# Fitting a helical minibinder to a pentatricopeptide repeat protein

The site on this target, a pentatricopeptide repeat-containing protein from Lamiales, poses a problem of mixed chemistry. Aliphatic and aromatic side chains lie across its helices and loops, interspersed with arginines, lysines and a few acids. A binder has to cover the greasy parts while leaving the charged groups in reach of water or a polar partner.

Target sequence: MPISISITRYSSFLIALKTPDCSLKRLLLFSTCSSVAAENFLTHLQKDESNVEKNLDAVSAKLDSRCITQVLERCAIDKPKLGVRFFIWAALHPTYRHTSYMYEKACKLLDVERNPRVITDVIDEYRAEGFVVSVKMFKVVLNLLRAAKDANLGLWV

The starting binder has 63 residues and presents two helices to the site: MESEKSKKSRFLRVLFKKLLPYFEDAFEEELEKALKKGKSSLEEVFKEFESLFEELKEIFKPN

Predicted complex (target, then binder):
């Protein structure tokens, strides 16, 4: 059984590589495109913190949950506020919407449950930059705080 | 001696007060836009912000 399964999987992989329109080939290309997109967003996030949203608007990469996750993982290391700004910006995109899963993941990756002040610090940055906080931005903020509250109600002190 | 619940409640109130000015700014901007557009736009703005304020209260509600 295992040898037969391995041979079948290997043969399917070779067939996918030989056909230009195979589902497996598309899946591999989609995964690669998501990583390239994440690097593009990260490059633009790191240019100038006073023009974050404008720099992000200049990126011609496709938003999806995989790309967003990779950007947030990288931001969580040393720049969680940039990760929050990216997450809010992504929610305002005309063709992409965060799922409940993405809110939970962002909350966890950016450690909002232990430090919800990262959220209000971002809002302070928006106000200092003269950026108007819209209703839609507020709904994103509230959903992040709700996810953080639900995950760990005892840590918000 | 202050309980953990009381400390958490006070922190939540401080956080709420910090967010309130941003809520007010957003409301004022949308209200001004709606006044230029007419009655149905105004009704939509009030309904939207009532819902948003209820969400804000529920997030910061103790328990």
């Amino acid at each position: 059984m295992p040898i037969s399964i391995s041979i079948t999987r290997y043969s399917s992989f070779l067939i996918a590589l030989k056909t230009p329109d195979c589902s497996l080939k598309r899946l591999l290309l989609f995964s690669t495109c998501s990583s390239v997109a994440a690097e593009n967003f990260l490059t633009h996030l790191q240019k100038d913190e006073s023009n974050v949203e404008k720099n992000l608007d200049a990126v011609s990469a496709k938003l999806d949950s995989r790309c967003i996750t990779q950007v947030l993982e990288r931001c969580a290391i040393d720049k969680p506020k940039l990760g929050v700004r990216f997450f809010i910006w992504a929610a305002l995109h005309p063709t992409y919407r965060h799922t409940s899963y993405m809110y939970e993941k962002a909350c966890k990756l950016l450690d909002v449950e232990r430090n919800p002040r990262v959220i209000t610090d971002v809002i302070d940055e928006y106000r200092a930059e003269g950026f108007v906080v819209s209703v839609k931005m507020f709904k994103v903020v509230l959903n992040l705080l709700r996810a953080a509250k639900d995950a760990n109600l005892g840590l918000w002190v | 001696m202050e309980s953990e619940k009381s400390k958490k409640s006070r922190f939540l109130r401080v956080l709420f007060k910090k967010l309130l000015p941003y809520f007010e700014d957003a409301f004022e901007e949308e209200l001004e836009k709606a006044l230029k557009k007419g009655k149905s736009s105004l009704e939509e703005v009030f309904k939207e912000f009532e819902s948003l304020f209820e969400e804000l209260k529920e997030i910061f509600k103790p328990n």

Nothing here is measured: both the structures and the effects of the substitutions are computed predictions. Each round modifies the best design so far, which I call the parent.

## Round 1: Ile59Glu

Ile59Glu, near the end of the binder's second helix, is predicted to diminish binding. The isoleucine lies against target Leu142, Leu145 and Arg146 and makes a backbone hydrogen bond to Lys149. With glutamate, the binder cannot be placed reliably. The backbone could in principle still make that bond, so the likelier trouble is a carboxylate pressed against leucines. The parent stays.

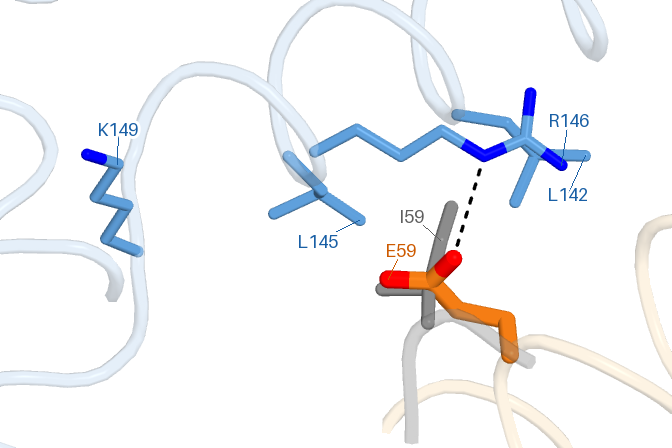
Ile59Glu, with the old side chain in gray, the new one in orange, and target Leu142, Leu145, Arg146 and Lys149 in blue. In every panel, a dashed line is a polar contact in that particular model; the text follows the consensus of the predictions, so the two can differ.

## Round 2: Glu29Arg

In the first helix, Glu29Arg is predicted to be neutral. Both side chains rest on Val132 in a target loop. Since reversing the charge makes so little difference, the contact probably depends on the methylene groups they share. Glu29 is retained.

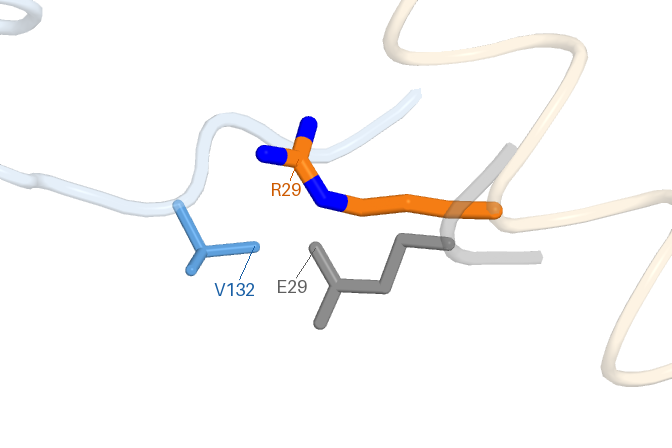
Glu29Arg beside target Val132.

## Round 3: Asp25Glu

Asp25Glu, a turn earlier in that helix, is predicted to be tolerated, with no clear gain. Either acid forms a salt bridge with target Arg127, whose flexibility presumably absorbs the extra methylene. The parent keeps its aspartate.

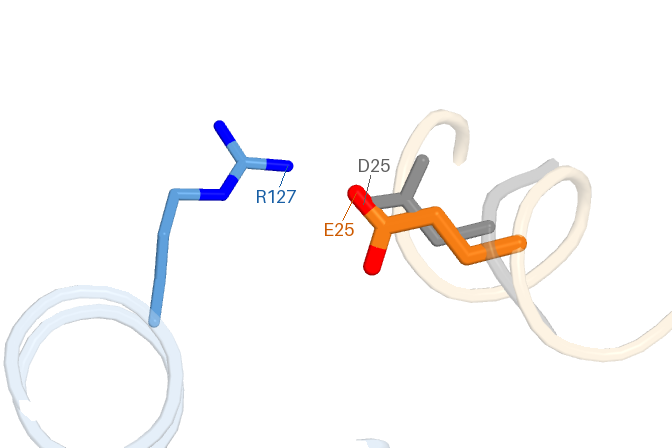
Asp25Glu with target Arg127.

## Round 4: Phe11Pro, Ala26Asp and Glu29Pro

Together, the first-helix substitutions Phe11Pro, Ala26Asp and Glu29Pro are expected to hurt. In the parent, Phe11 covers target Pro116 and Arg117, Ala26 grazes the target from Val133 to Val135, and Glu29 meets target Val132. The variant has no dependable docking arrangement and is dropped. Proline lacks the amide hydrogen that a helix needs, and the aspartate may put charge beside valines, but these possible costs cannot be separated.

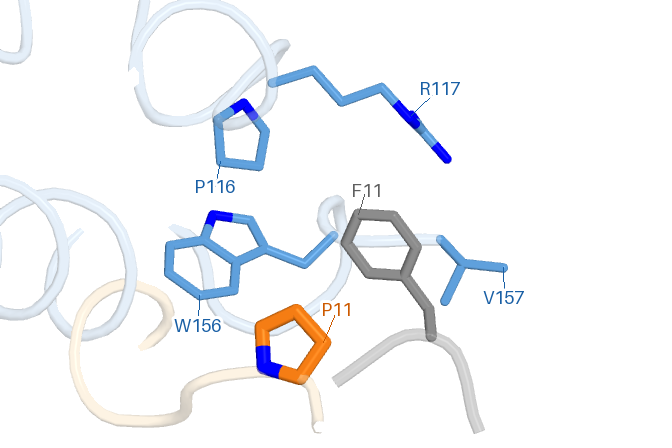
Phe11Pro, with the variant laid onto the parent's pose, near target Pro116, Arg117, Trp156 and Val157.

## Round 5: Leu52Ala

Leu52Ala, in the second helix, comes out behind in the prediction. The leucine sits against target Phe138 and Lys139, and without it the binder's position becomes uncertain. Alanine is an excellent helix former, so I suspect lost packing: a methyl group is unlikely to reach the aromatic ring or the lysine's hydrocarbon stem. Leu52 stays.

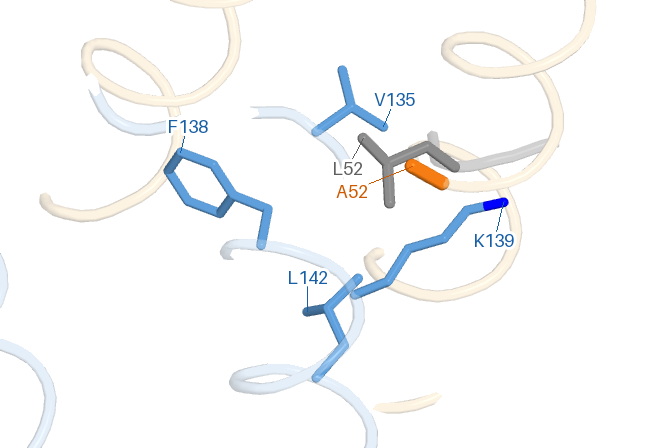
Leu52Ala among target Val135, Phe138, Lys139 and Leu142.

## Round 6: Phe11Glu, Glu55Gln and Phe60Trp

The combination of Phe11Glu, Glu55Gln and Phe60Trp, spanning both helices, is predicted to be deleterious. It replaces the ring over target Pro116 and Arg117 with an acid. The other positions make only glancing contacts in the parent, Glu55 with target Leu142 and Arg146, and Phe60 with target Leu145, Lys149 and Trp156. No convincing complex emerges. Losing nonpolar surface at binder position 11 is a plausible cause, though either companion could contribute, and none is kept.

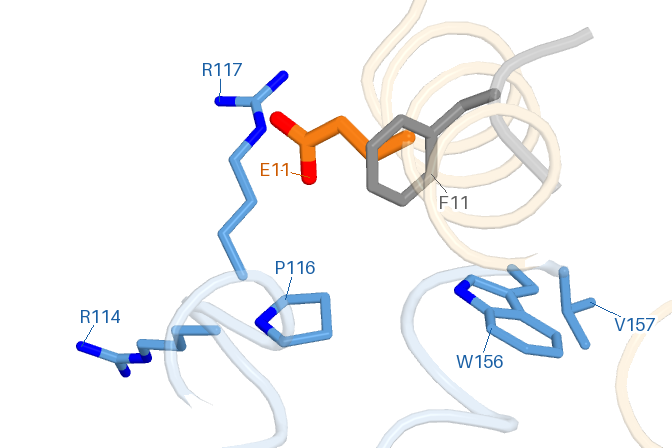
Phe11Glu near target Arg114, Pro116, Arg117, Trp156 and Val157.

## Round 7: Leu56Lys

Leu56Lys, in the second helix, is predicted to be damaging. The leucine only brushes target Leu142, yet the lysine variant has no well-defined placement. So light a contact hardly explains the result. Perhaps the charge is too close to the nonpolar interface, or the leucine supports the binder's own fold. The parent is unchanged.

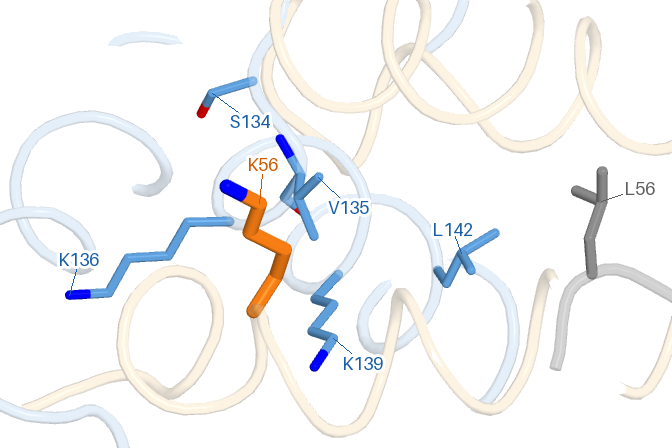
Leu56Lys, with the variant superimposed on the parent's pose, near target Val135, Lys139 and Leu142.

## Round 8: Tyr22Val

Tyr22Val, in the first helix, is predicted to boost binding. Tyrosine reaches target Ile123, Arg127, Val133 and Phe138, whereas valine keeps only Val133 and Phe138. Meanwhile, binder Leu56 gains packing against target Phe138. My reading is that a compact nonpolar residue lets both helices settle better around that ring, even though it touches less of the target itself. Val22 joins the parent.

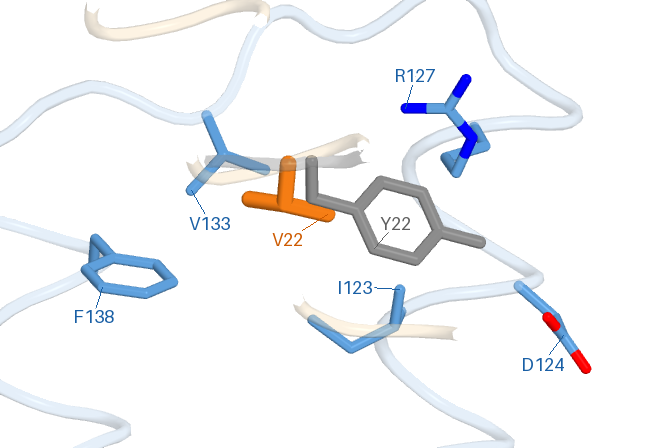
Tyr22Val among target Ile123, Asp124, Arg127, Val133 and Phe138.

## Round 9: Glu55Arg

With Glu55Arg in the second helix, the design comes out far ahead in the prediction. Glutamate merely skims target Leu142 and Arg146. Arginine lies against Leu142 and hydrogen-bonds to target Asn143, and binder Leu15 picks up target Ile119.

Charge alone would argue against this substitution, since target Lys139 and Arg146 are close by. The advantage seems to come from arginine's construction, with a hydrocarbon stem to cover the leucine and a donor-rich tip to reach the asparagine. Arg55 is carried forward.

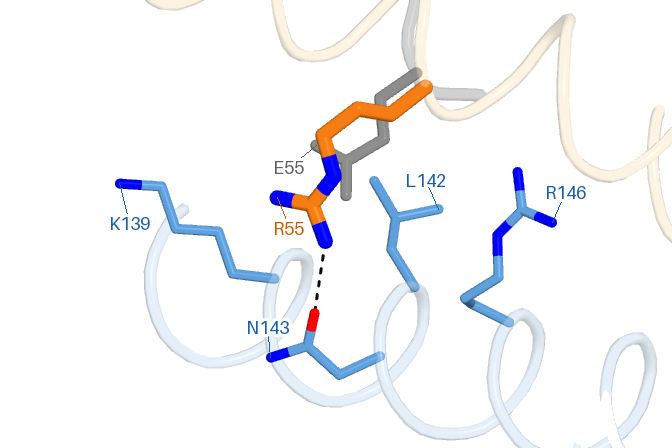
Glu55Arg with target Lys139, Leu142, Asn143 and Arg146.

## Round 10: Ser9Trp, Lys18Asn and Arg55Phe

Ser9Trp and Lys18Asn in the first helix, with Arg55Phe in the second, are predicted to diminish binding sharply. In the parent, Ser9 just reaches target Val157, Lys18 lies on target Thr120 and pairs with Asp124, and Arg55 engages target Leu142 and Asn143. The variant cannot be docked with confidence and is discarded. Asparagine cannot supply the salt bridge, nor phenylalanine the side-chain hydrogen bond, and tryptophan adds considerable bulk. Any of these might contribute.

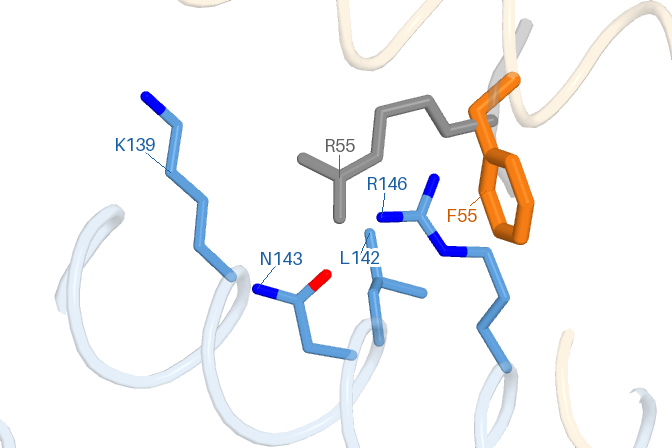
Arg55Phe with target Lys139, Leu142, Asn143 and Arg146.

## Round 11: Lys18Arg

Lys18Arg on its own is predicted to be strongly deleterious. Locally, little changes, as arginine keeps both the packing on target Thr120 and the salt bridge to Asp124.

The differences lie along the first helix. Binder Leu15 trades target Ile119 and Leu145 for Pro116, and binder Phe11 loses target Thr120. Binder Lys8 gains a hydrogen bond to the backbone of target Gly154, and binder Val22 gains target Ile123. The larger guanidinium group may nudge the helix into a poorer fit, although the contacts do not clearly account for so large a loss. Lys18 stays.

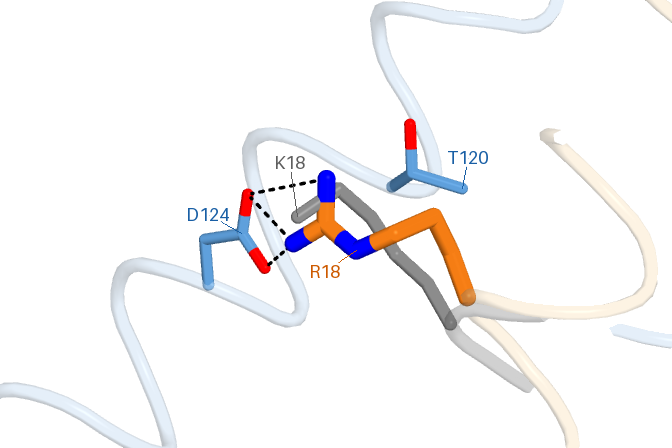
Lys18Arg beside target Thr120 and Asp124.

## Round 12: Pro62Asp

In the binder's C-terminal loop, Pro62Asp is expected to hurt. Proline leans on target Val157, while aspartate finds no lasting partner. The ring probably offers both a small nonpolar surface and some restraint on the tail, neither of which the acid replaces. The proline is retained.

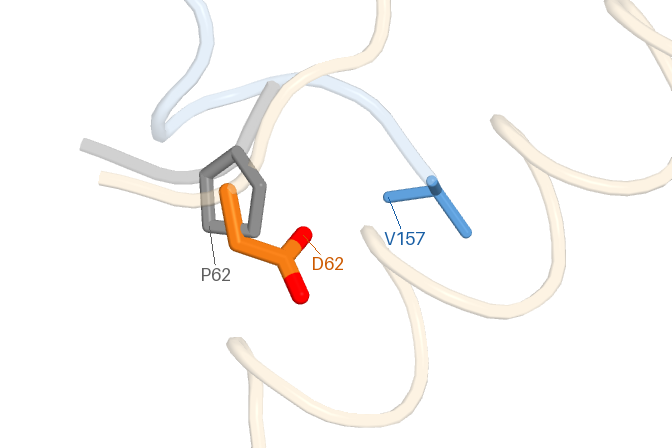
Pro62Asp near target Val157.

## Round 13: Phe60Met

Phe60Met, at the end of the second helix, comes out about level in the prediction. Faint contacts with target Leu145 and Trp156 give way to a faint one with Lys149. Binder Leu15 also loses target Ile119, and binder Leu56 loses target Leu142, without evident cost. An aromatic ring appears dispensable here, but methionine offers no advantage, so Phe60 remains.

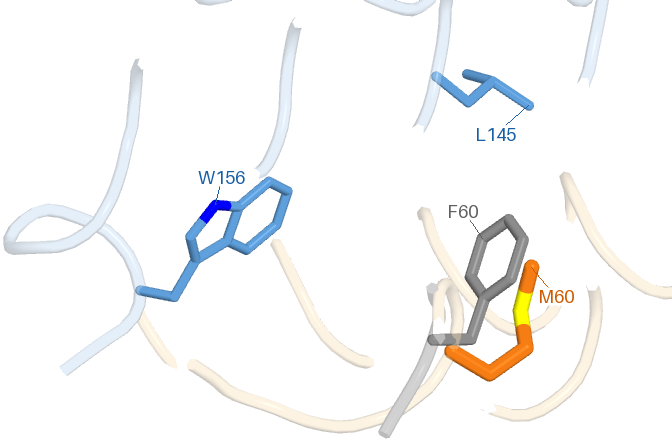
Phe60Met near target Leu145 and Trp156.

## Round 14: Lys5Arg, Lys8Gln and Phe11Ile

Lys5Arg, Lys8Gln and Phe11Ile, on successive turns of the first helix, are together predicted to be beneficial. Arg5 rests on target Val157, which the lysine scarcely reaches. Gln8 settles against target Leu155, replacing marginal contacts with Asn152, Leu155 and Val157. Ile11 keeps target Pro116 and Arg117 but gives up Thr120.

Elsewhere, binder Leu12, Lys18 and Phe60 gain packing on target Pro116, Asp124 and Leu145, respectively. This suggests a better seating of the binder as a whole, for which no single substitution can be credited. All three enter the parent.

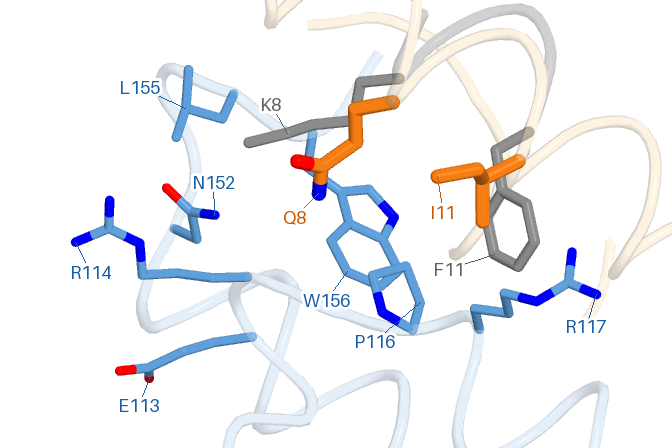
Lys8Gln and Phe11Ile near target Pro116, Arg117, Asn152, Leu155 and Trp156.

## Round 15: Leu19Gln

Midway along the first helix, Leu19Gln is predicted to be severely damaging. The leucine nestles against target Ile123 and Phe138, and the glutamine variant yields no trustworthy complex. The side chains are similar in size, which points to polarity: an amide here would probably shed water without finding hydrogen bonds in return. Leu19 is kept.

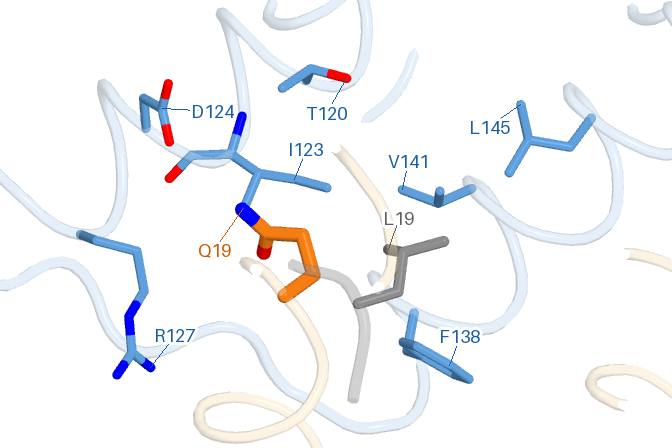
Leu19Gln, with the variant laid onto the parent's pose, among target Thr120, Ile123, Phe138, Val141 and Leu145.

## Round 16: Lys18Arg

Applied to the current parent, Lys18Arg comes out far behind in the prediction once more. Arginine keeps target Thr120 and the salt bridge to Asp124, but no longer packs against that aspartate. Binder Arg5, Ile11 and Leu15 lose target Val157, Arg117 and Ile119, respectively. A similar result in two backgrounds strengthens the inference that lysine makes this ion pair with less disturbance to the helix's packing. The parent stands.

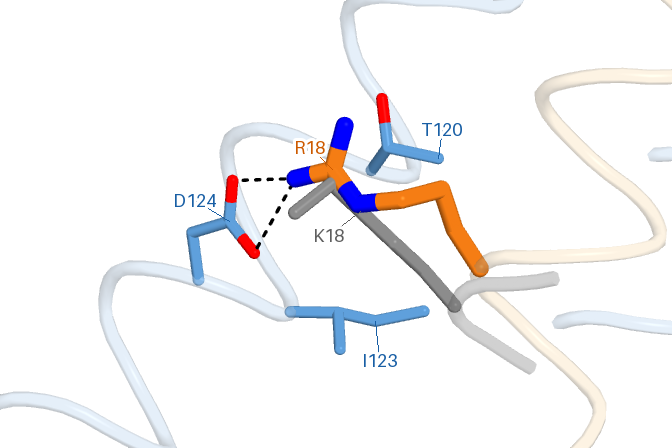
Lys18Arg with target Thr120, Ile123 and Asp124.

## Round 17: Leu56Met

Leu56Met, in the second helix, is predicted to diminish binding. Methionine keeps target Leu142 and adds Phe138, but on the other helix binder Arg5, Ile11 and Leu12 lose target Val157, Arg117 and Pro116, respectively. Given that lysine also falls behind here, leucine's branched shape may position the helices better than a longer, unbranched chain does. The substitution is not adopted.

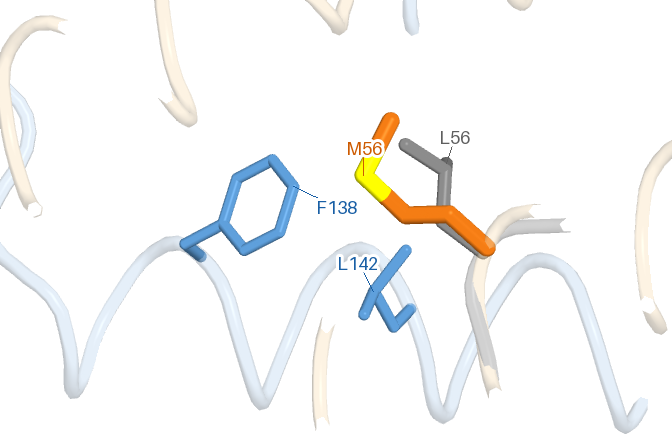
Leu56Met beside target Phe138 and Leu142.

## The resulting design

The best design is the parent from round 14, carrying Lys5Arg, Lys8Gln, Phe11Ile, Tyr22Val and Glu55Arg. It comes out far ahead of the starting binder in the prediction, and its interface is modelled with confidence.

Final sequence: MESERSKQSRILRVLFKKLLPVFEDAFEEELEKALKKGKSSLEEVFKEFESLFERLKEIFKPN

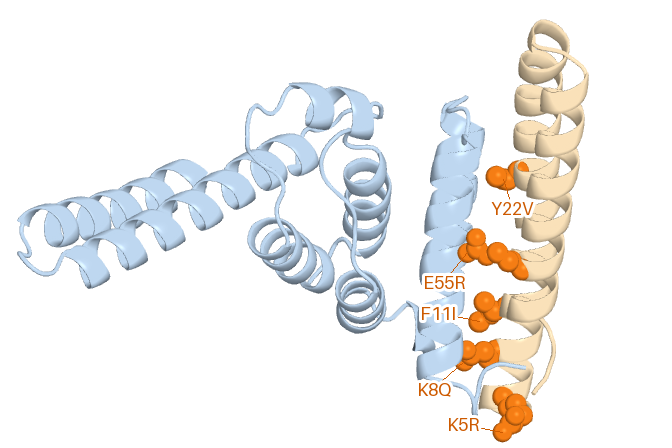
The whole final complex, with the target in pale blue, the binder in pale orange and the side chains that differ from the start as orange spheres.

## What this target wants from a binder

The predictions favor a nonpolar face built from both helices. On the first, binder Ile11, Leu12 and Leu15 cover the region around target Pro116, Ile119 and Trp156, while Leu19 and a compact Val22 meet target Phe138. On the second, binder Leu52, Leu56 and Ile59 follow the target helix from Lys139 to Arg146, with leucine preferred at both 52 and 56. Binder Pro62 adds a contact with target Val157.

Around that face, they favor polar residues that also pack: lysine at binder position 18 for target Thr120 and Asp124, and arginine at 55 for target Leu142 and Asn143. Binder Arg5, Gln8 and Ile11 are supported only as a set. There is latitude for either acid at 25, glutamate or arginine at 29, and phenylalanine or methionine at 60.

The predictions argue against polar or charged groups at binder positions 19, 56 and 59, trimming Leu52 to alanine, and an acid at 62. Prolines within the first helix are suspect too, though they appear only in combination. Conservative substitutions also need care: arginine at 18 and methionine at 56 keep their local partners, yet both are expected to weaken binding, apparently at the expense of packing elsewhere.